The target was the bacterial polymer-forming cytoskeletal protein.

Target sequence: MLNNKKSTSSNGSENSSNSPSVNILSEGTKLKGDLSSQTDIRIAGTVEGEAVSKGKLIVTGNGKIVGNITSADADIAGRVEGEVKVSNKLTLRESAVIDGNIYTKTLIVEEGAQINGSCRMGSDAKSLSQSSDSDYVNDTKVKS

Starting binder sequence: DLNKRPLKRAFFLEHTDKDGEVATAEADLERVGDHEYNATIIITSPDNADLIAEVEREMTGVVISQALNADPDANVTITTIVN

All structures and binding effects described here were predicted by computer, not measured.

The first design carried Phe11→Tyr in the binder's first strand, where the phenylalanine had rested against target Leu31. Grafting this change onto the starting binder improved its predicted grip. Tyrosine kept the Leu31 contact, reached target Gly33 and hydrogen-bonded to the backbone of target Asp34. Its hydroxyl probably added a polar anchor while preserving the ring's packing. This became the working design.

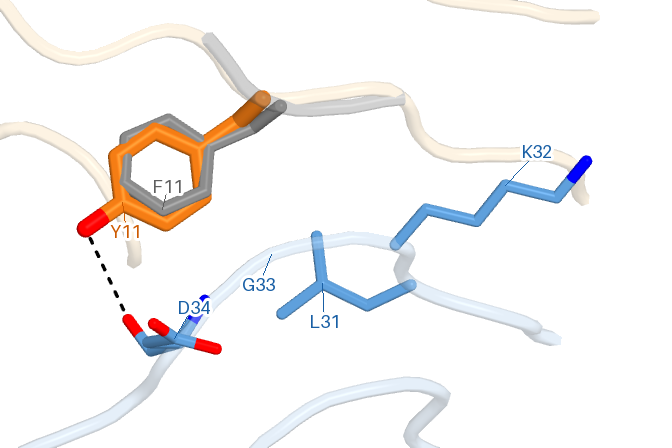
Phe11→Tyr beside target Leu31, Lys32, Gly33 and Asp34, with the old side chain in gray, the new one in orange and target residues in blue. Only one of the repeated predictions is pictured each time, with dashes for its possible hydrogen bonds; the text counts only contacts that most of the models share.

Gly61→Ser + Ser65→Asn altered the binder's helix, where Gly61 had no lasting contact with the target and Ser65 only grazed target Ser21. Under this pair, predicted binding was essentially unaffected. Neither new side chain found a steady partner, so their hydrogen-bonding groups apparently added nothing to the interface. The pair was not kept.

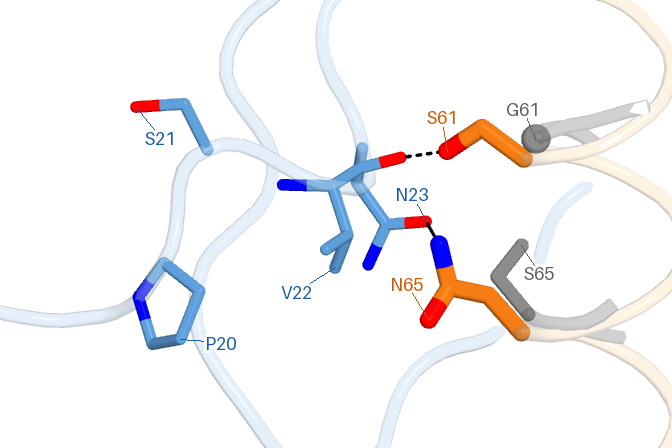
Gly61→Ser + Ser65→Asn, with target Pro20, Ser21, Val22 and Asn23.

Arg5→Pro + Arg9→Lys replaced arginines in a binder loop and the first strand, respectively, neither of which steadily touched the target in the working design. Following these changes, the modelled complex was more stable. Pro5 made no lasting contact and Lys9 only brushed target Ser36, so the contacts did little to explain the gain, and neither change could be credited alone. Both entered the working design.

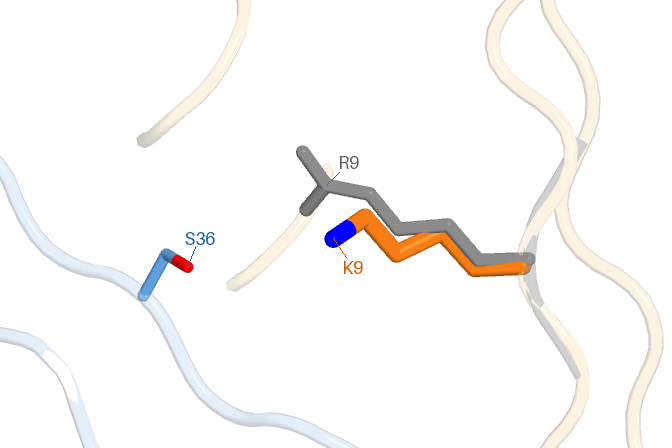
Arg9→Lys near target Ser36, with the earlier binder laid onto the new pose.

Lys9→Ser shortened the strand residue that had been brushing target Ser36. Set against the working design, this variant was predicted to bind far more weakly. Serine had no steady contact, but the loss of so light a touch hardly accounted for so large a drop. Lysine's reach or positive charge may have mattered in ways the contacts did not show. Lys9 stayed.

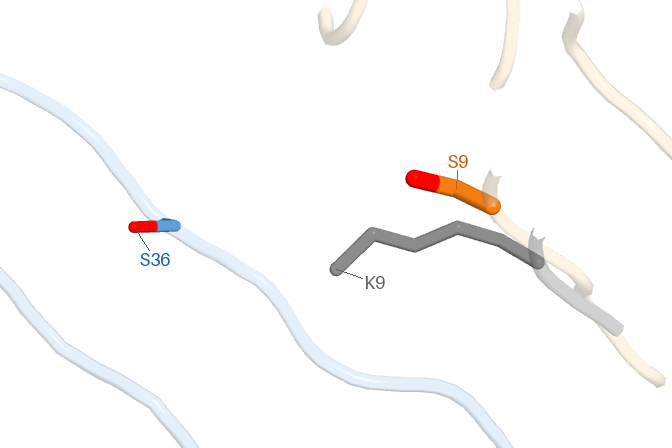
Lys9→Ser, with target Ser36.

Gln66→Ala trimmed a helix residue that had lain against target Leu35 and hydrogen-bonded to the backbone of target Ser36. The prediction was enhanced binding. Alanine only skimmed Ser36, and the binder shifted, losing the hydrogen bonds from its Tyr11 and Asn69 to the backbones of target Asp34 and Gln38, respectively. These losses did not explain a gain, though a smaller side chain may have let the helix settle more comfortably. Ala66 was carried forward.

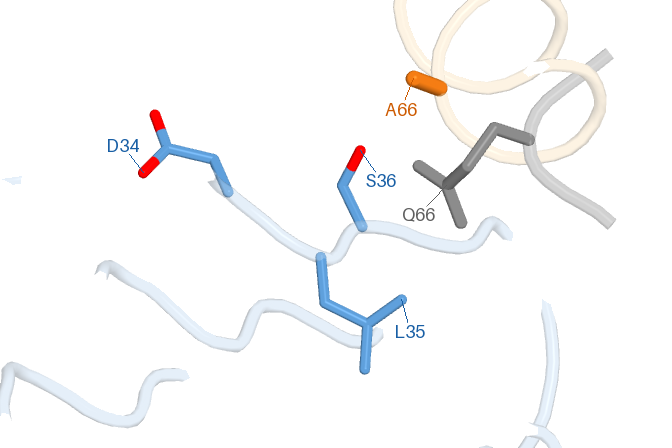
Gln66→Ala, with target Asp34, Leu35 and Ser36.

Glu58→Arg reversed the charge of a helix residue that had touched target Leu25 and Thr29 and hydrogen-bonded to target Ser26 and Thr29. Introducing it into the working design greatly loosened the predicted grip. Arginine still bonded to Ser26 and Thr29, but the pose moved and the Leu25 contact disappeared. Binder Glu54 also lost its bond to Ser26, while binder His15 gained one to the backbone of target Gly28. A long, positive side chain probably fitted poorly where a carboxylate could accept bonds from the target's hydroxyls. Glu58 was retained.

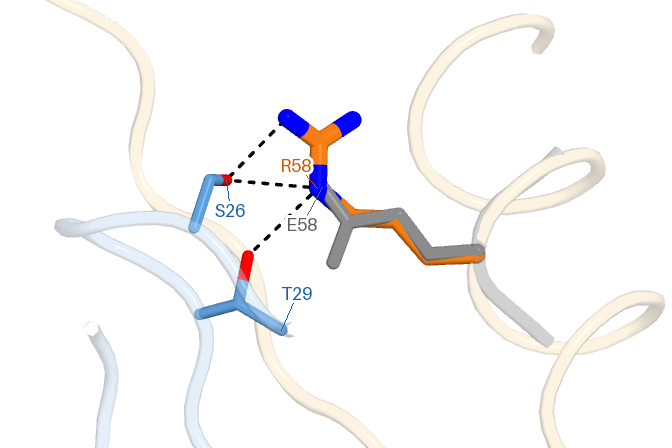
Glu58→Arg near target Ser26 and Thr29, with the earlier binder laid onto the new pose.

Glu58→Leu put a nonpolar side chain in place of the same glutamate, the partner of target Leu25, Ser26 and Thr29. With this change, computed binding was worse. The binder shifted, and leucine leaned on Thr29 without hydrogen-bonding to it or to Ser26. Packing alone seemed a poor substitute at this polar patch, and the change was dropped.

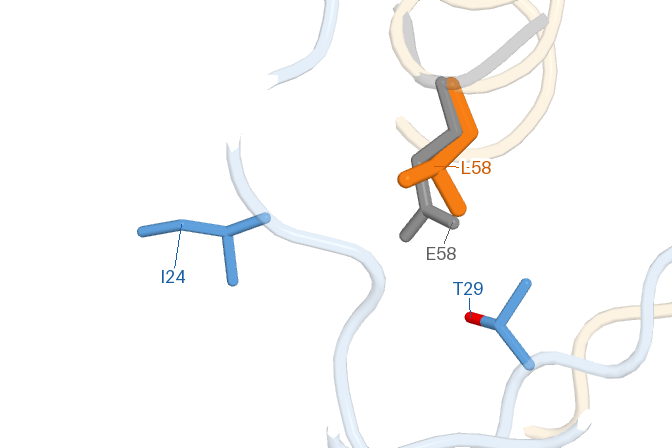
Glu58→Leu near target Ile24 and Thr29, with the earlier binder laid onto the new pose.

Phe12→Glu + Asn69→Tyr changed the strand and helix together. Phe12 had lain against target Lys32 and shared a backbone hydrogen bond with it, while Asn69 had touched target Ser36 and Ser37. After these changes, the complex was predicted to be more stable. Glu12 kept only the backbone bond, whereas Tyr69 kept both serine contacts and extended to target Gln38, Val52 and Lys54. The ring's broader coverage was a plausible cause, although neither change was tested alone. Both joined the working design.

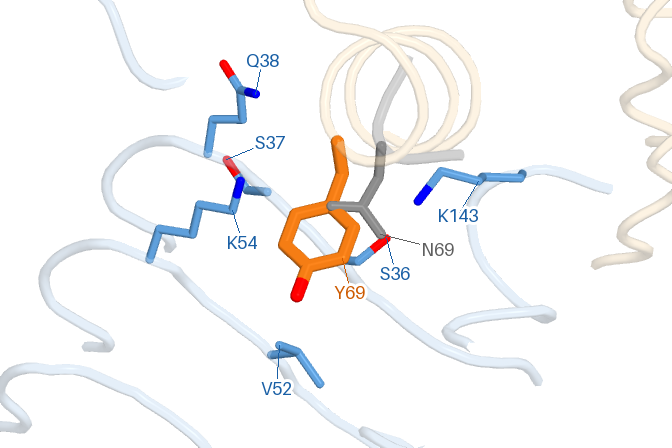
Asn69→Tyr, with target Ser36, Ser37, Gln38, Val52, Lys54 and Lys143.

His15→Glu replaced a strand residue that had sat against target Gly28 and hydrogen-bonded to target Thr29. Compared with the working design, the variant showed inferior predicted binding. Glutamate preserved the bond to Thr29 but lost the Gly28 contact. Because glycine leaves its backbone exposed, a flat ring may have covered that spot better than a flexible, charged chain. His15 remained.

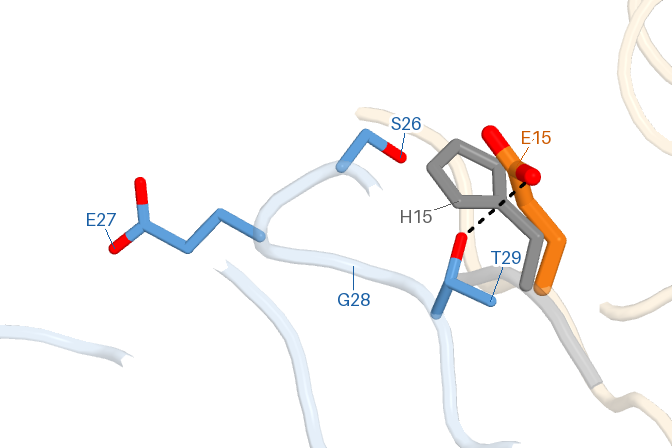
His15→Glu, with target Ser26, Glu27, Gly28 and Thr29.

Leu7→Pro + Leu68→Pro involved a loop residue with no steady target contact and a helix residue whose backbone hydrogen-bonded to target Gln38. Here the prediction was reduced binding. Pro7 found no partner and Pro68 kept the backbone bond, so the contacts offered no explanation. Proline restricts the backbone and lacks the amide hydrogen that a helix uses, which made strain at position 68 plausible, but the loop change could also have been responsible. Neither was kept.

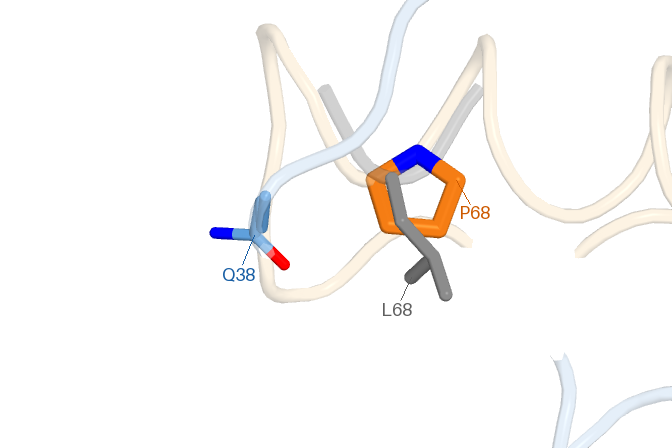
Leu68→Pro near target Gln38, with the earlier binder laid onto the new pose.

Tyr11→Phe + Gly61→Ser removed the hydroxyl from the strand ring that touched target Leu31 and added a side chain at a helix position with no stable contact. Grafting the pair onto the working design left its modelled grip about the same. Phe11 still met Leu31, Ser61 grazed target Ile24, and binder His15 lost its packing against target Gly28. Tyr11 had already lost its bond to target Asp34 when Ala66 came in, so the hydroxyl may have mattered less in this setting. The working design kept Tyr11 and Gly61.

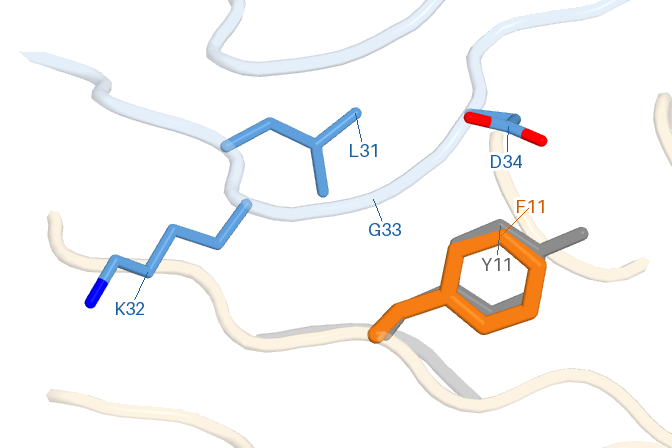
Tyr11→Phe, with target Leu31, Lys32, Gly33 and Asp34.

Glu58→Tyr placed an aromatic ring where the helix glutamate had hydrogen-bonded to target Ser26 and Thr29 and rested against the latter. Under this change, predicted binding was worse. Tyrosine bonded only to Ser26. Binder Glu54 lost its own bond to that serine and binder His15 came away from target Gly28, although binder Tyr11 regained contact with target Gly33. The ring was probably too bulky to reproduce glutamate's polar network, and it was not adopted.

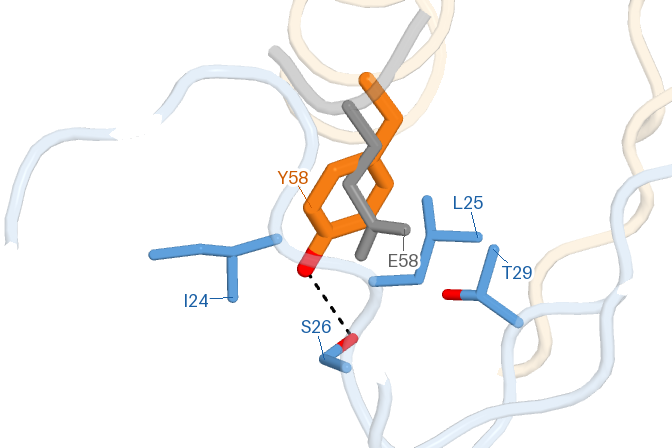
Glu58→Tyr, with target Ile24, Leu25, Ser26 and Thr29.

Glu12→Phe + Ser65→Ala changed a strand residue paired with the backbone of target Lys32 and a helix residue that by then touched target Ser37. Following these changes, the computed complex was about equally stable. Phe12 kept the backbone bond and again lay against Lys32, Ala65 still met Ser37, and binder Tyr11 picked up target Gly33 and the bond to target Asp34. Position 12 seemed to work mainly through its backbone, which also pointed indirectly to Tyr69 as the source of the earlier paired gain. The working design was left as it was.

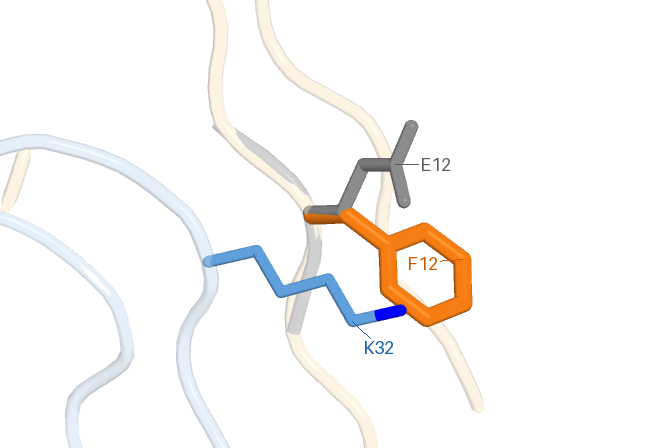
Glu12→Phe, with target Lys32.

Leu68→Tyr + Ala70→Leu enlarged two helix residues. Leu68 had reached target Gln38 through its backbone, and Ala70 had no consistent contact. Set beside the working design, the variant was practically indistinguishable in predicted binding. Tyr68 preserved the backbone bond and Leu70 found no partner, so the added bulk presumably lay outside the interface. Neither change went forward.

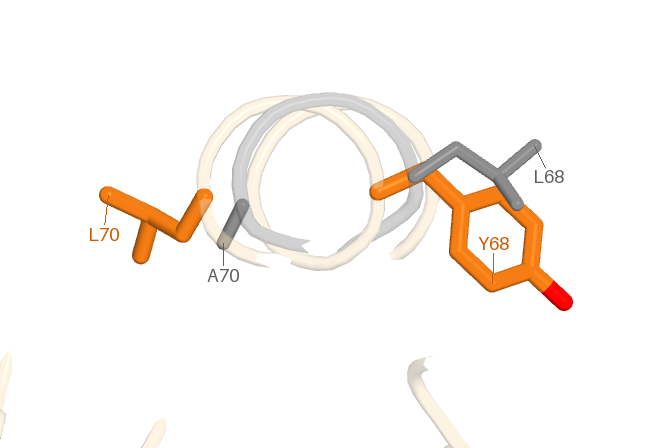
Leu68→Tyr + Ala70→Leu, with no target residue close enough to be drawn.

Glu58→Asp + Ala66→Asp shortened the helix carboxylate that bonded to target Ser26 and Thr29 and added another where alanine skimmed target Ser36. The pair was predicted to reduce binding. Yet Asp58 kept those bonds, touched target Leu25 and also bonded to the Ser26 backbone, while Asp66 hydrogen-bonded to Ser36, including backbone to backbone. The contacts therefore did not explain the loss. Stripping water from a charge at position 66, or drawing the helix closer at 58, might have cost more than the bonds repaid. Both changes were set aside.

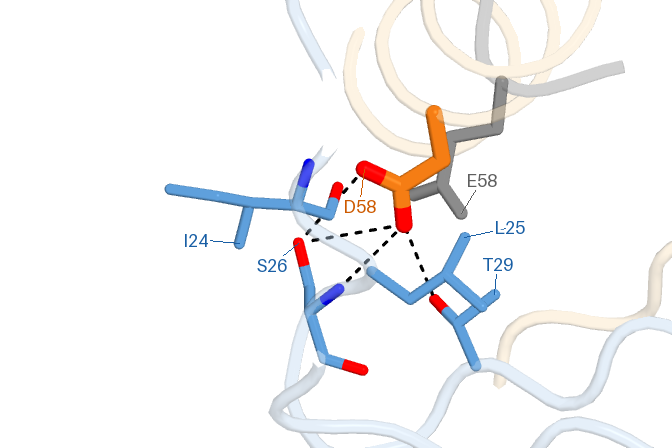
Glu58→Asp, with target Ile24, Leu25, Ser26 and Thr29.

Leu68→Lys put a positive charge on the helix residue whose backbone bonded to target Gln38. Adding it to the working design left the predicted grip essentially unchanged. The backbone bond persisted, and binder Tyr11 gained contact with target Gly33. Like tyrosine, lysine was probably tolerated because this position met the target through its main chain. Leu68 was retained.

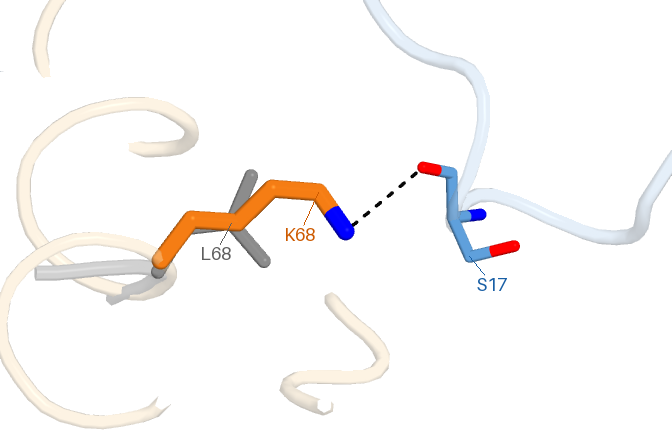
Leu68→Lys, with target Ser17.

The best design overall carried Arg5→Pro + Arg9→Lys + Phe11→Tyr + Phe12→Glu + Gln66→Ala + Asn69→Tyr. It was predicted to bind far better than the starting binder, and its interface was modelled with confidence.

Its sequence was: DLNKPPLKKAYELEHTDKDGEVATAEADLERVGDHEYNATIIITSPDNADLIAEVEREMTGVVISAALYADPDANVTITTIVN

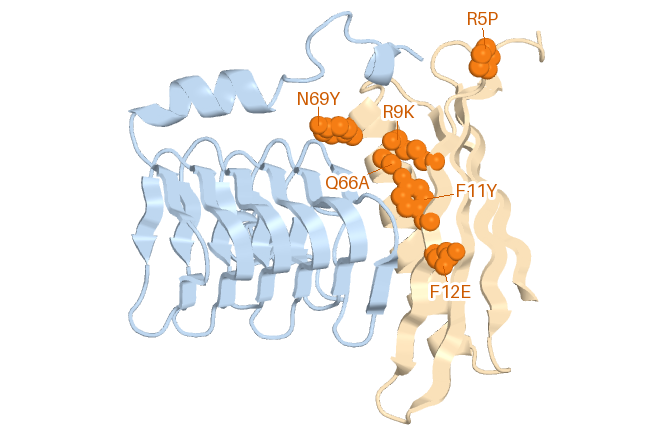
The whole final complex, with the target in pale blue, the binder in pale orange and side chains that differ from the start as orange spheres.

The predictions favored a binder that paired a strand with the target's backbone and laid a helix alongside it. Binder positions 12, 14 and 16 made the backbone bonds to target Lys32, Lys30 and Gly28, and position 12 accepted either glutamate or phenylalanine. An aromatic ring at binder position 11 joined Leu13 and Val62 in covering target Leu31, with tyrosine preferred in the setting where its hydroxyl reached target Asp34. Histidine was favored over glutamate at 15, and lysine strongly over serine at 9.

On the helix, the predictions favored glutamate at 58, bonded to target Ser26 and Thr29, with binder Glu54 also holding Ser26. They preferred a small alanine at 66 and, on less direct evidence, a tyrosine at 69 spanning target Ser36 to Gln38, Val52 and Lys54. The side chains tried at binder positions 61, 65, 68 and 70 offered no evident gain. The changes to avoid for predicted binding were arginine above all at 58, leucine or tyrosine there too, serine at 9 and glutamate at 15, along with the paired prolines at 7 and 68 and the paired aspartates at 58 and 66.